Scientist: What is the target?

Colleague: A family 2 glycosyltransferase from Bacillota, possibly just one domain of it. The site is an exposed strand with helices on either side.

Scientist: The target sequence is MITSIVVLTYNELDKTKQCIDSLYKHTKRDDYELIIVDNGSSDGTKAYIQSLSDVIFIDNEKNQGFAKGCNQGLNVATGADVLFLNNDTVLTPNWLEPLRKALHETDQVAW

Our starting design, a 64-residue minibinder, is MRIIVAGDSDDEDFEKGAMEVISEHYKKDPDTKALYVKNISTIETREEAKKESKEFREKFKKLQ

Predicted structure:
């Protein structure tokens, strides 16, 4: 089962690098696809994303807002679940499994 | 649709954006399930994740 992980970026290159490095370190690559939606960064974030292998890059010229950026990522997602990950996050070992299990158990927690 | 929104932030803008995205998709698909976790680095169990998401959902209902 594949989780589509969507990261929305707007500047903050160092936070994004730290987040993505932790994602690569603590998540089995076969368990996810990575979608990065850049919302018009000017601080080198676009070049950093372009250097990454095996990611889907949505490259916006201007900041389109949080909701629209997230929906762009969701529209290209192929995973069974979609996860919007904030770029200020430093992930830890085994972070994804508890979240996925909680989501799948929550048949009665529909919005 | 099944959605997780996750971060390590008390950022109100991130929380508000999550509410917008989840609300939009729930209107289109009432079977949408969502989990919101704002303290992802300290969560070790699925019960902790459920607790945080329940608190978020209750806050969201009050804002509706």
């Amino acid at each position: 089962m594949i989780t589509s992980i969507v990261v929305l970026t707007y500047n903050e290159l160092d936070k994004t690098k730290q987040c993505i490095d932790s994602l690569y370190k603590h998540t089995k690559r076969d368990d996810y696809e990575l979608i990065i939606v850049d919302n018009g960064s000017s601080d080198g974030t676009k070049a950093y994303i372009q250097s990454l292998s095996d990611v889907i890059f949505i490259d916006n010229e201007k900041n389109q807002g949080f909701a629209k950026g997230c929906n762009q990522g969701l529209n290209v997602a192929t995973g069974a679940d979609v996860l919007f990950l904030n770029n200020d996050t430093v992930l830890t070992p085994n972070w994804l499994e508890p979240l996925r299990k909680a989501l799948h158990e929550t048949d009665q927690v529909a919005w | 649709m099944r959605i997780i929104v996750a971060g390590d932030s008390d950022d109100e803008d991130f929380e508000k954006g999550a509410m917008e995205v989840i609300s939009e998709h729930y209107k289109k698909d009432p079977d949408t399930k969502a989990l919101y976790v704002k303290n992802i680095s300290t969560i070790e169990t699925r019960e902790e994740a459920k607790k945080e998401s329940k608190e978020f959902r209750e806050k969201f209902k009050k804002l509706q």

How do they fit together?

Colleague: All structures and binding effects here are predicted, not measured. The binder's first strand pairs with the target's strand at Val82 and Phe84. Its first helix faces the target's Phe66 to Leu74, while its second strand and helix face the target's Trp95 to Glu105. Each variant edits the best binder so far, the template, and is compared with it.

Scientist: What happens with H25I and R46N?

Colleague: Predicted binding is stronger, so this becomes the template. In the first helix, Ile25 gives up histidine's hydrogen bond to the target's Asn71, keeps Leu74 and reaches Phe84, greasy neighbours that should suit it. In the second helix, Asn46 replaces a salt bridge to the target's Glu105 with a hydrogen bond. Either edit could be responsible.

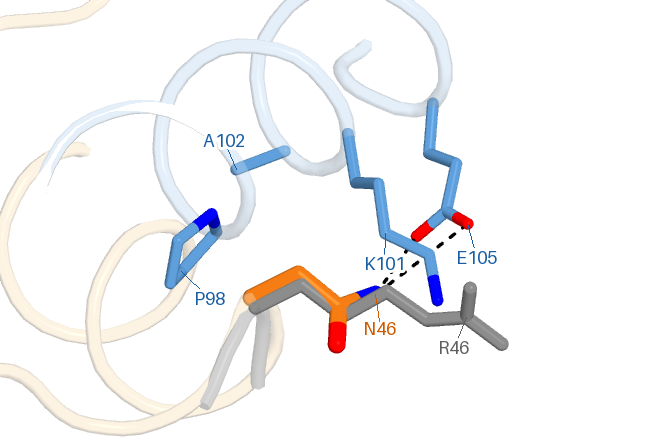
R46N beside Pro98, Lys101, Ala102 and Glu105, with the old side chain gray, the new one orange and target residues blue. Dashes in these pictures mark polar contacts in a single prediction; only those that persist from model to model count as bonds in the text.

Scientist: And A18K with I25A?

Colleague: That variant is predicted to bind far worse. Lys18, in the first helix, leans on the target's Phe66, but Ala25 is too short for Leu74 and Phe84. Both lost packing and a charge beside an aromatic patch are plausible costs.

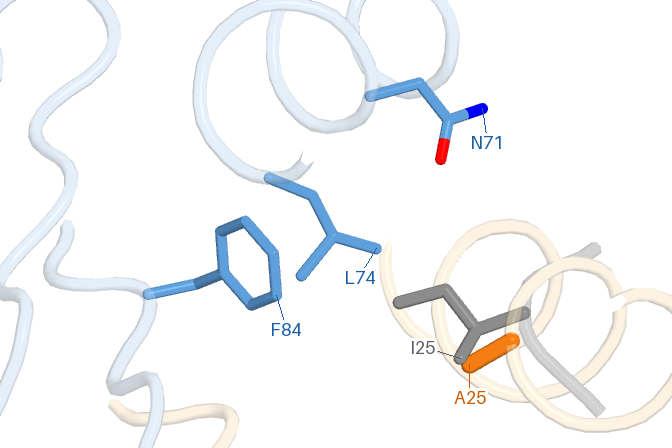
I25A near the target's Asn71, Leu74 and Phe84.

Scientist: How about Y26I and R57M?

Colleague: The pair outperforms the template in silico and is carried forward. Ile26, in the first helix, keeps tyrosine's contact with the target's Trp111 and adds Val109, a nonpolar match. Met57, in the second helix, only grazes Val109, where arginine rested. Their contributions can't be separated.

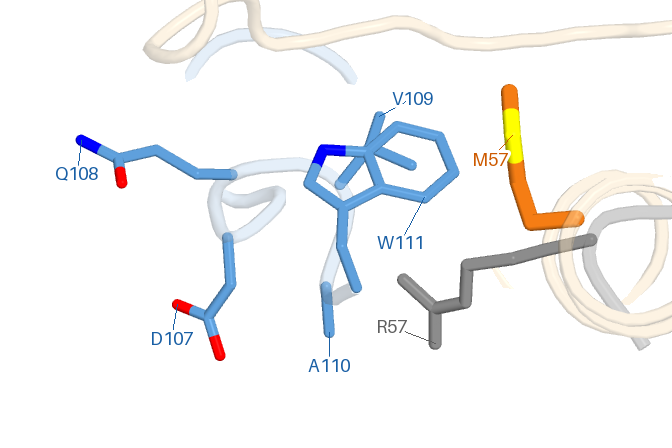
R57M with the target's Asp107 to Trp111.

Scientist: What does V37E do alone?

Colleague: Predicted binding is much weaker. The binder's Val37, on the second strand, lightly touches the target's Leu99. With glutamate there is no reliable placement of the binder, perhaps because a charge is costly in such nonpolar surroundings.

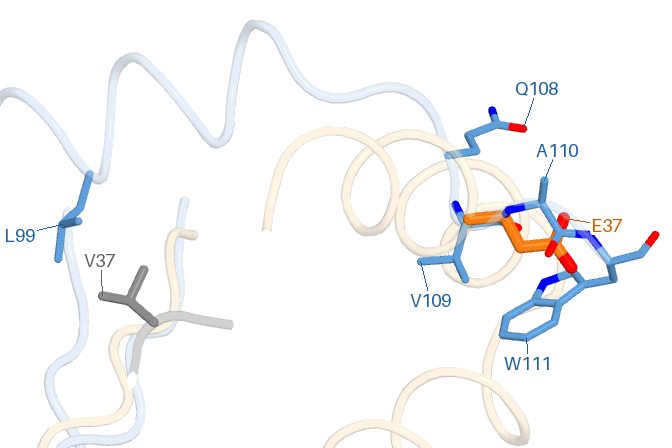
V37E, laid onto the earlier design's pose, with the target's Leu99 and Gln108 to Trp111.

Scientist: And V37I together with F14I?

Colleague: Predicted binding is about the same, so the template stays. Ile37 sits more fully against the target's Leu99. In the first helix, Ile14 loses phenylalanine's contact with the target's Phe66 and only brushes Asn86. A gain and a loss may cancel.

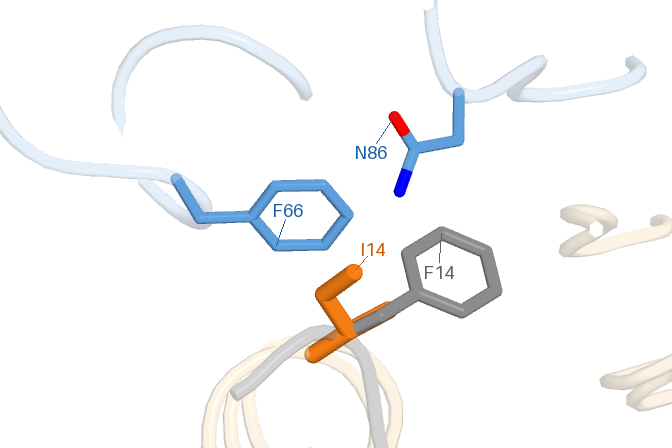
F14I near the target's Phe66 and Asn86.

Scientist: What about A6K and K50N?

Colleague: This underperforms badly in silico. On the pairing strand, Lys6 meets the target's Leu85 and Thr89 but loses alanine's backbone hydrogen bond to Asn86, suggesting crowding. In the second helix, Asn50 trades lysine's salt bridge with the target's Glu105 and contact with Ala102 for a hydrogen bond to Thr106. Either could hurt.

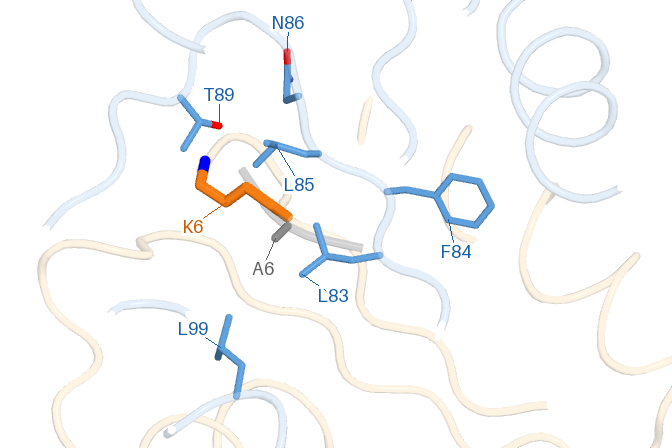
A6K among the target's Leu83 to Asn86, Thr89 and Leu99.

Scientist: How do I3V and A49L fare?

Colleague: They are predicted to bind worse. Val3, on the first strand, still meets the target's Phe84, with a smaller side chain. Leu49 presses against the target's Pro98, Leu99 and Ala102, but its binder neighbours Asn46 and Lys50 lose contacts. The extra bulk may displace the second helix.

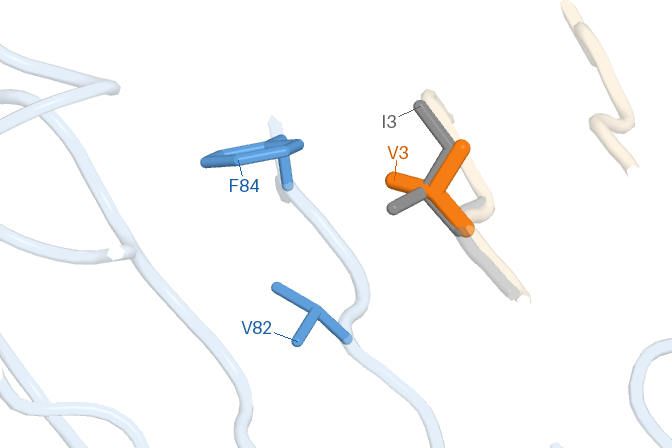
I3V beside the target's Val82 and Phe84.

Scientist: What comes of R2L with E24Y?

Colleague: Predicted binding is essentially unchanged, and neither is kept. Leu2, on the first strand, loses arginine's salt bridge to the target's Asp81 but retains packing there and on Leu103, plus the backbone pairing. In the first helix, Tyr24 lies against the target's Asn71 instead of hydrogen bonding. Neither lost polar contact looks indispensable.

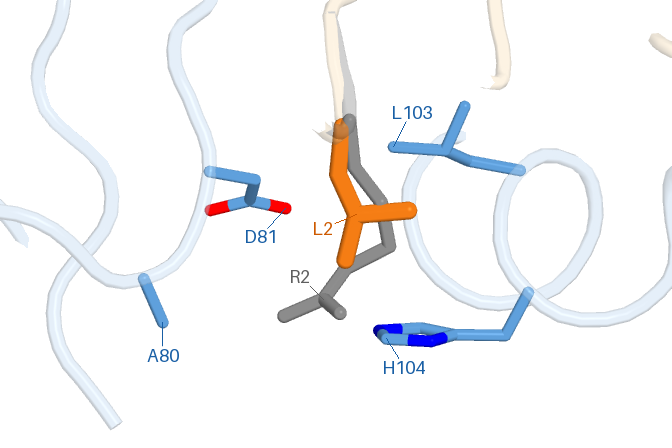
R2L with the target's Ala80, Asp81, Leu103 and His104.

Scientist: And R2T with A34S?

Colleague: Here predicted binding is far weaker. Thr2 hydrogen bonds to the target's Asp81 but no longer packs against it or His104. Ser34, on the second strand, puts a hydroxyl near the target's Leu103, which alanine also grazed. Since the leucine variant tolerates losing the salt bridge, reduced packing or the added polarity seems likelier.

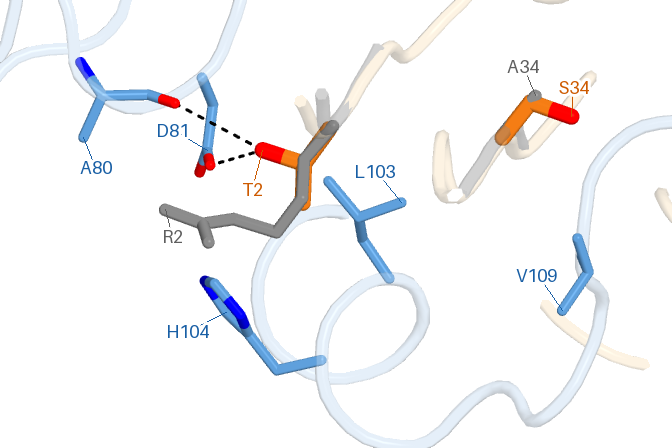
R2T and A34S near the target's Ala80, Asp81, Leu103, His104 and Val109.

Scientist: What do V21L and E24S give?

Colleague: A variant that is predicted to bind better, and the new template. Leu21, in the first helix, touches the same target residues as valine: Phe66, Ala67, Cys70 and Phe84. Ser24 keeps the hydrogen bond to the target's Asn71. Leucine may fill the hydrophobic patch more snugly, though the unchanged partners leave the cause open.

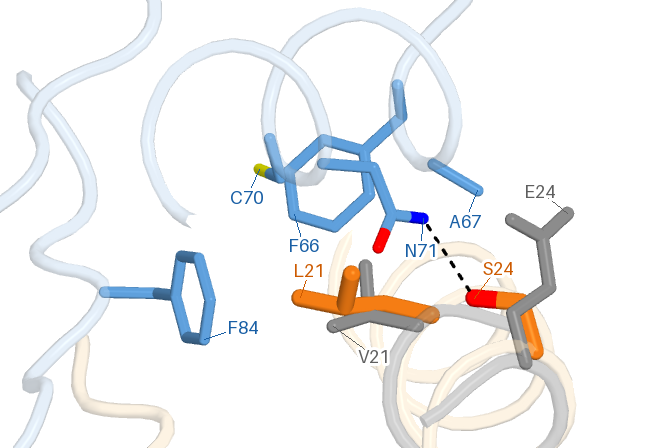
V21L and E24S against the target's Phe66, Ala67, Cys70, Asn71 and Phe84.

Scientist: And D13A by itself?

Colleague: It outperforms the template in silico and takes its place. Neither residue makes lasting contact with the target, and the binder's Ile26 and Phe60 even leave the target's Trp111, so contacts don't explain it. Alanine may stabilize the first helix, or removing the charge may help.

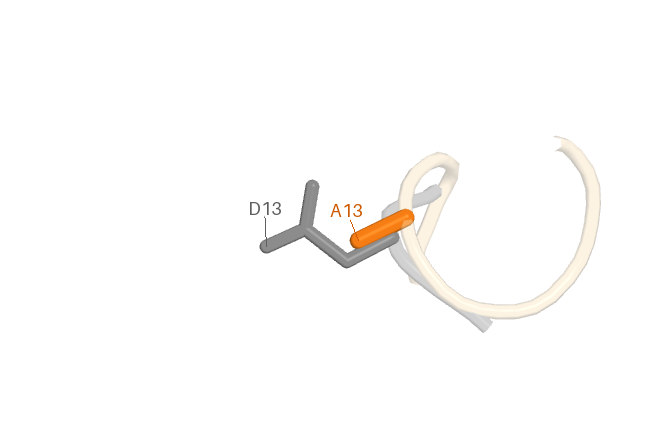
D13A, with no target residue close enough to draw.

Scientist: Does K33T change anything?

Colleague: Predicted binding holds level, so lysine stays. On the second strand, Lys33 hydrogen bonds to the backbone of the target's Thr106 and touches Gln108, whereas threonine simply rests against Thr106. This edge appears tolerant.

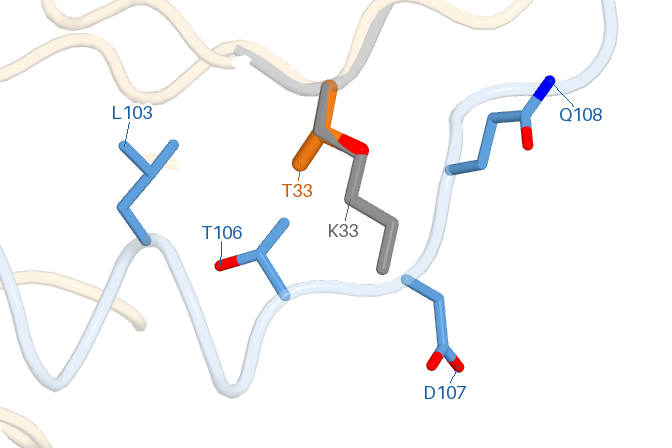
K33T near the target's Leu103 and Thr106 to Gln108.

Scientist: What about I25A paired with N46A?

Colleague: Predicted binding is weaker. Ala25 again loses the target's Leu74 and Phe84, while Ala46 loses Pro98 and the hydrogen bond to Glu105. Both variants with Ala25 fall behind, which suggests bulk matters there, although each carries a second edit.

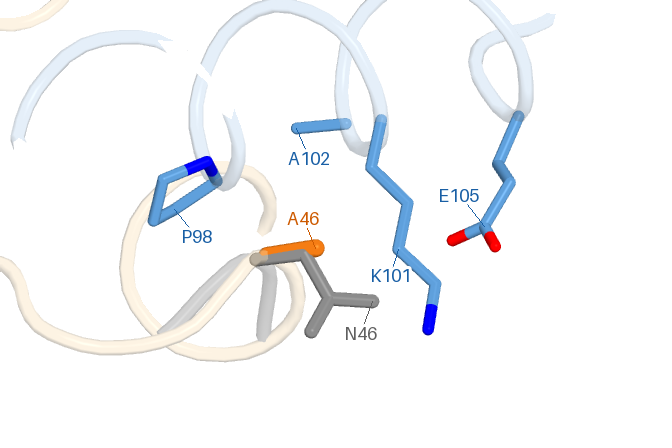
N46A beside the target's Pro98, Lys101, Ala102 and Glu105.

Scientist: Next, S9N and I43A?

Colleague: That is predicted to bind much worse. Both are loop positions. Asn9 forms a hydrogen bond to the target's Asp88, which serine only skims, and Ala43 loses isoleucine's light touch on Leu99. Such small changes hardly explain the drop; isoleucine may also support the binder's own fold.

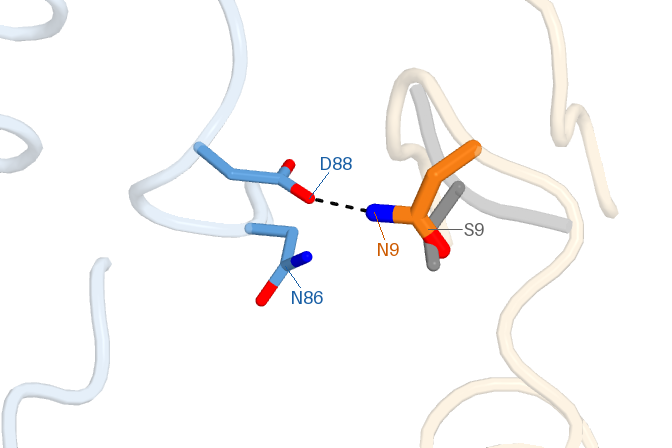
S9N near the target's Asn86 and Asp88.

Scientist: How about D8Y with L21F?

Colleague: It underperforms by a wide margin in silico. In its loop, Tyr8 swaps packing on the target's Thr89 for a backbone hydrogen bond. Phe21 keeps leucine's partners, but the binder's Ser24 loses the target's Asn71, and Ile25 loses Leu74 and Phe84. The ring may wedge the helix away, though Tyr8 could contribute.

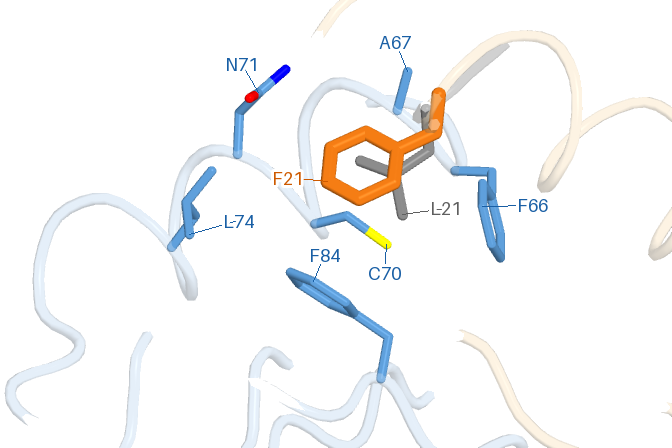
L21F among the target's Phe66, Ala67, Cys70, Asn71, Leu74 and Phe84.

Scientist: And I4L with E20L?

Colleague: Predicted binding is much weaker. Leu4 keeps the strand pairing and the target's Leu83 and Leu99, but loses Leu103. Leu20, in the first helix, only grazes the target's Ala67, as glutamate does. Isoleucine's branching may suit the strand better, but the edits aren't separated.

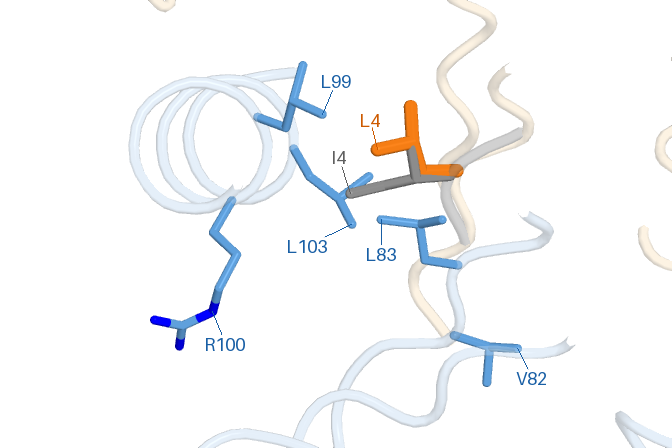
I4L with the target's Val82, Leu83, Leu99, Arg100 and Leu103.

Scientist: What does I26R do?

Colleague: It is predicted to bind worse. Arg26 reaches the target's Trp111, while isoleucine has no persistent target contact in this template. The added contact doesn't explain the loss; perhaps the binder needs a hydrophobic side chain here.

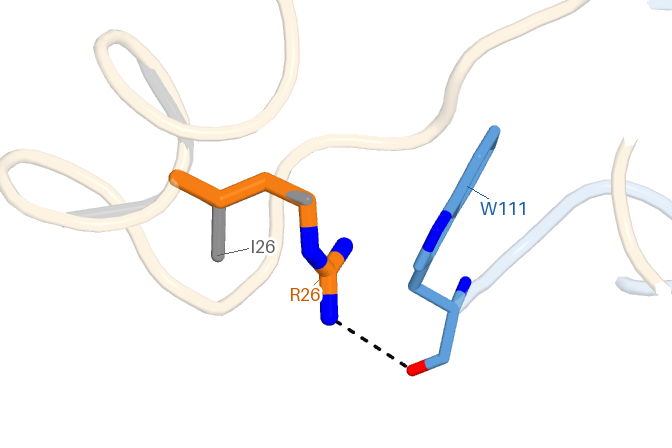
I26R beside the target's Trp111.

Scientist: And T32D with N46D?

Colleague: The pair underperforms in silico. Asp32, in a loop, only skirts the target's Val109 and Ala110. Asp46 gains a salt bridge to the target's Lys101 but faces Glu105 with a like charge, where asparagine makes a hydrogen bond. Repulsion may outweigh the gain, though Asp32 could also cost.

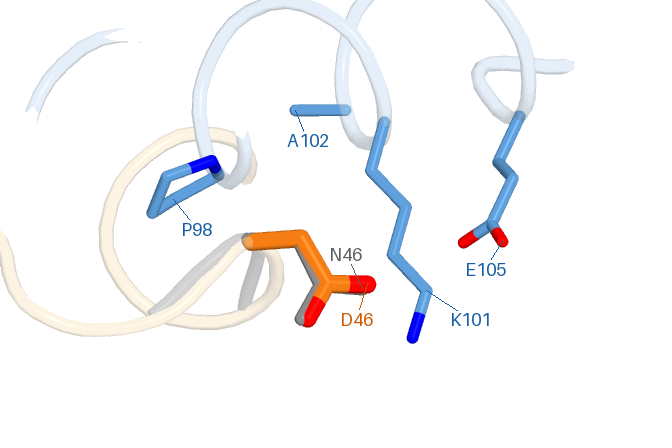
N46D beside the target's Pro98, Lys101, Ala102 and Glu105.

Scientist: Which design is best overall?

Colleague: The one carrying D13A, V21L, E24S, H25I, Y26I, R46N and R57M. It is predicted to bind far better than the start, with a confidently modelled interface. Its sequence is MRIIVAGDSDDEAFEKGAMELISSIIKKDPDTKALYVKNISTIETNEEAKKESKEFMEKFKKLQ

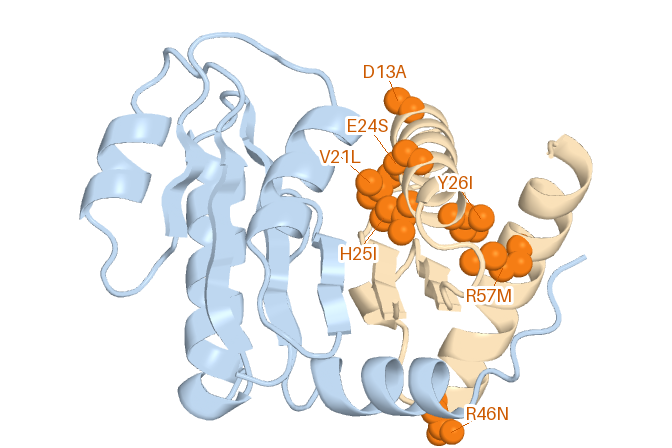
The final complex, with the target pale blue, the binder pale orange and side chains that differ from the start as orange spheres.

Scientist: So what does this target want from a binder?

Colleague: The predictions favor a strand paired with the target's Val82 to Asn86, with isoleucine at binder positions 3 and 4 and a small residue at 6. Aliphatic side chains, the binder's Leu21 and Ile25, cover the target's Phe66, Cys70, Leu74 and Phe84. Opposite them, the binder's Leu35 and Ile40 cover the target's Leu99, while Asn46 and Lys50 give Glu105 polar partners. They also favor alanine at binder position 13 and isoleucine over arginine at 26.

The clearest thing to avoid is glutamate at binder position 37. More tentatively, since these come from paired edits, avoid shrinking 25, crowding 6, 21 or 49, or placing an acid at 46. An extra contact alone often fails to improve predicted binding.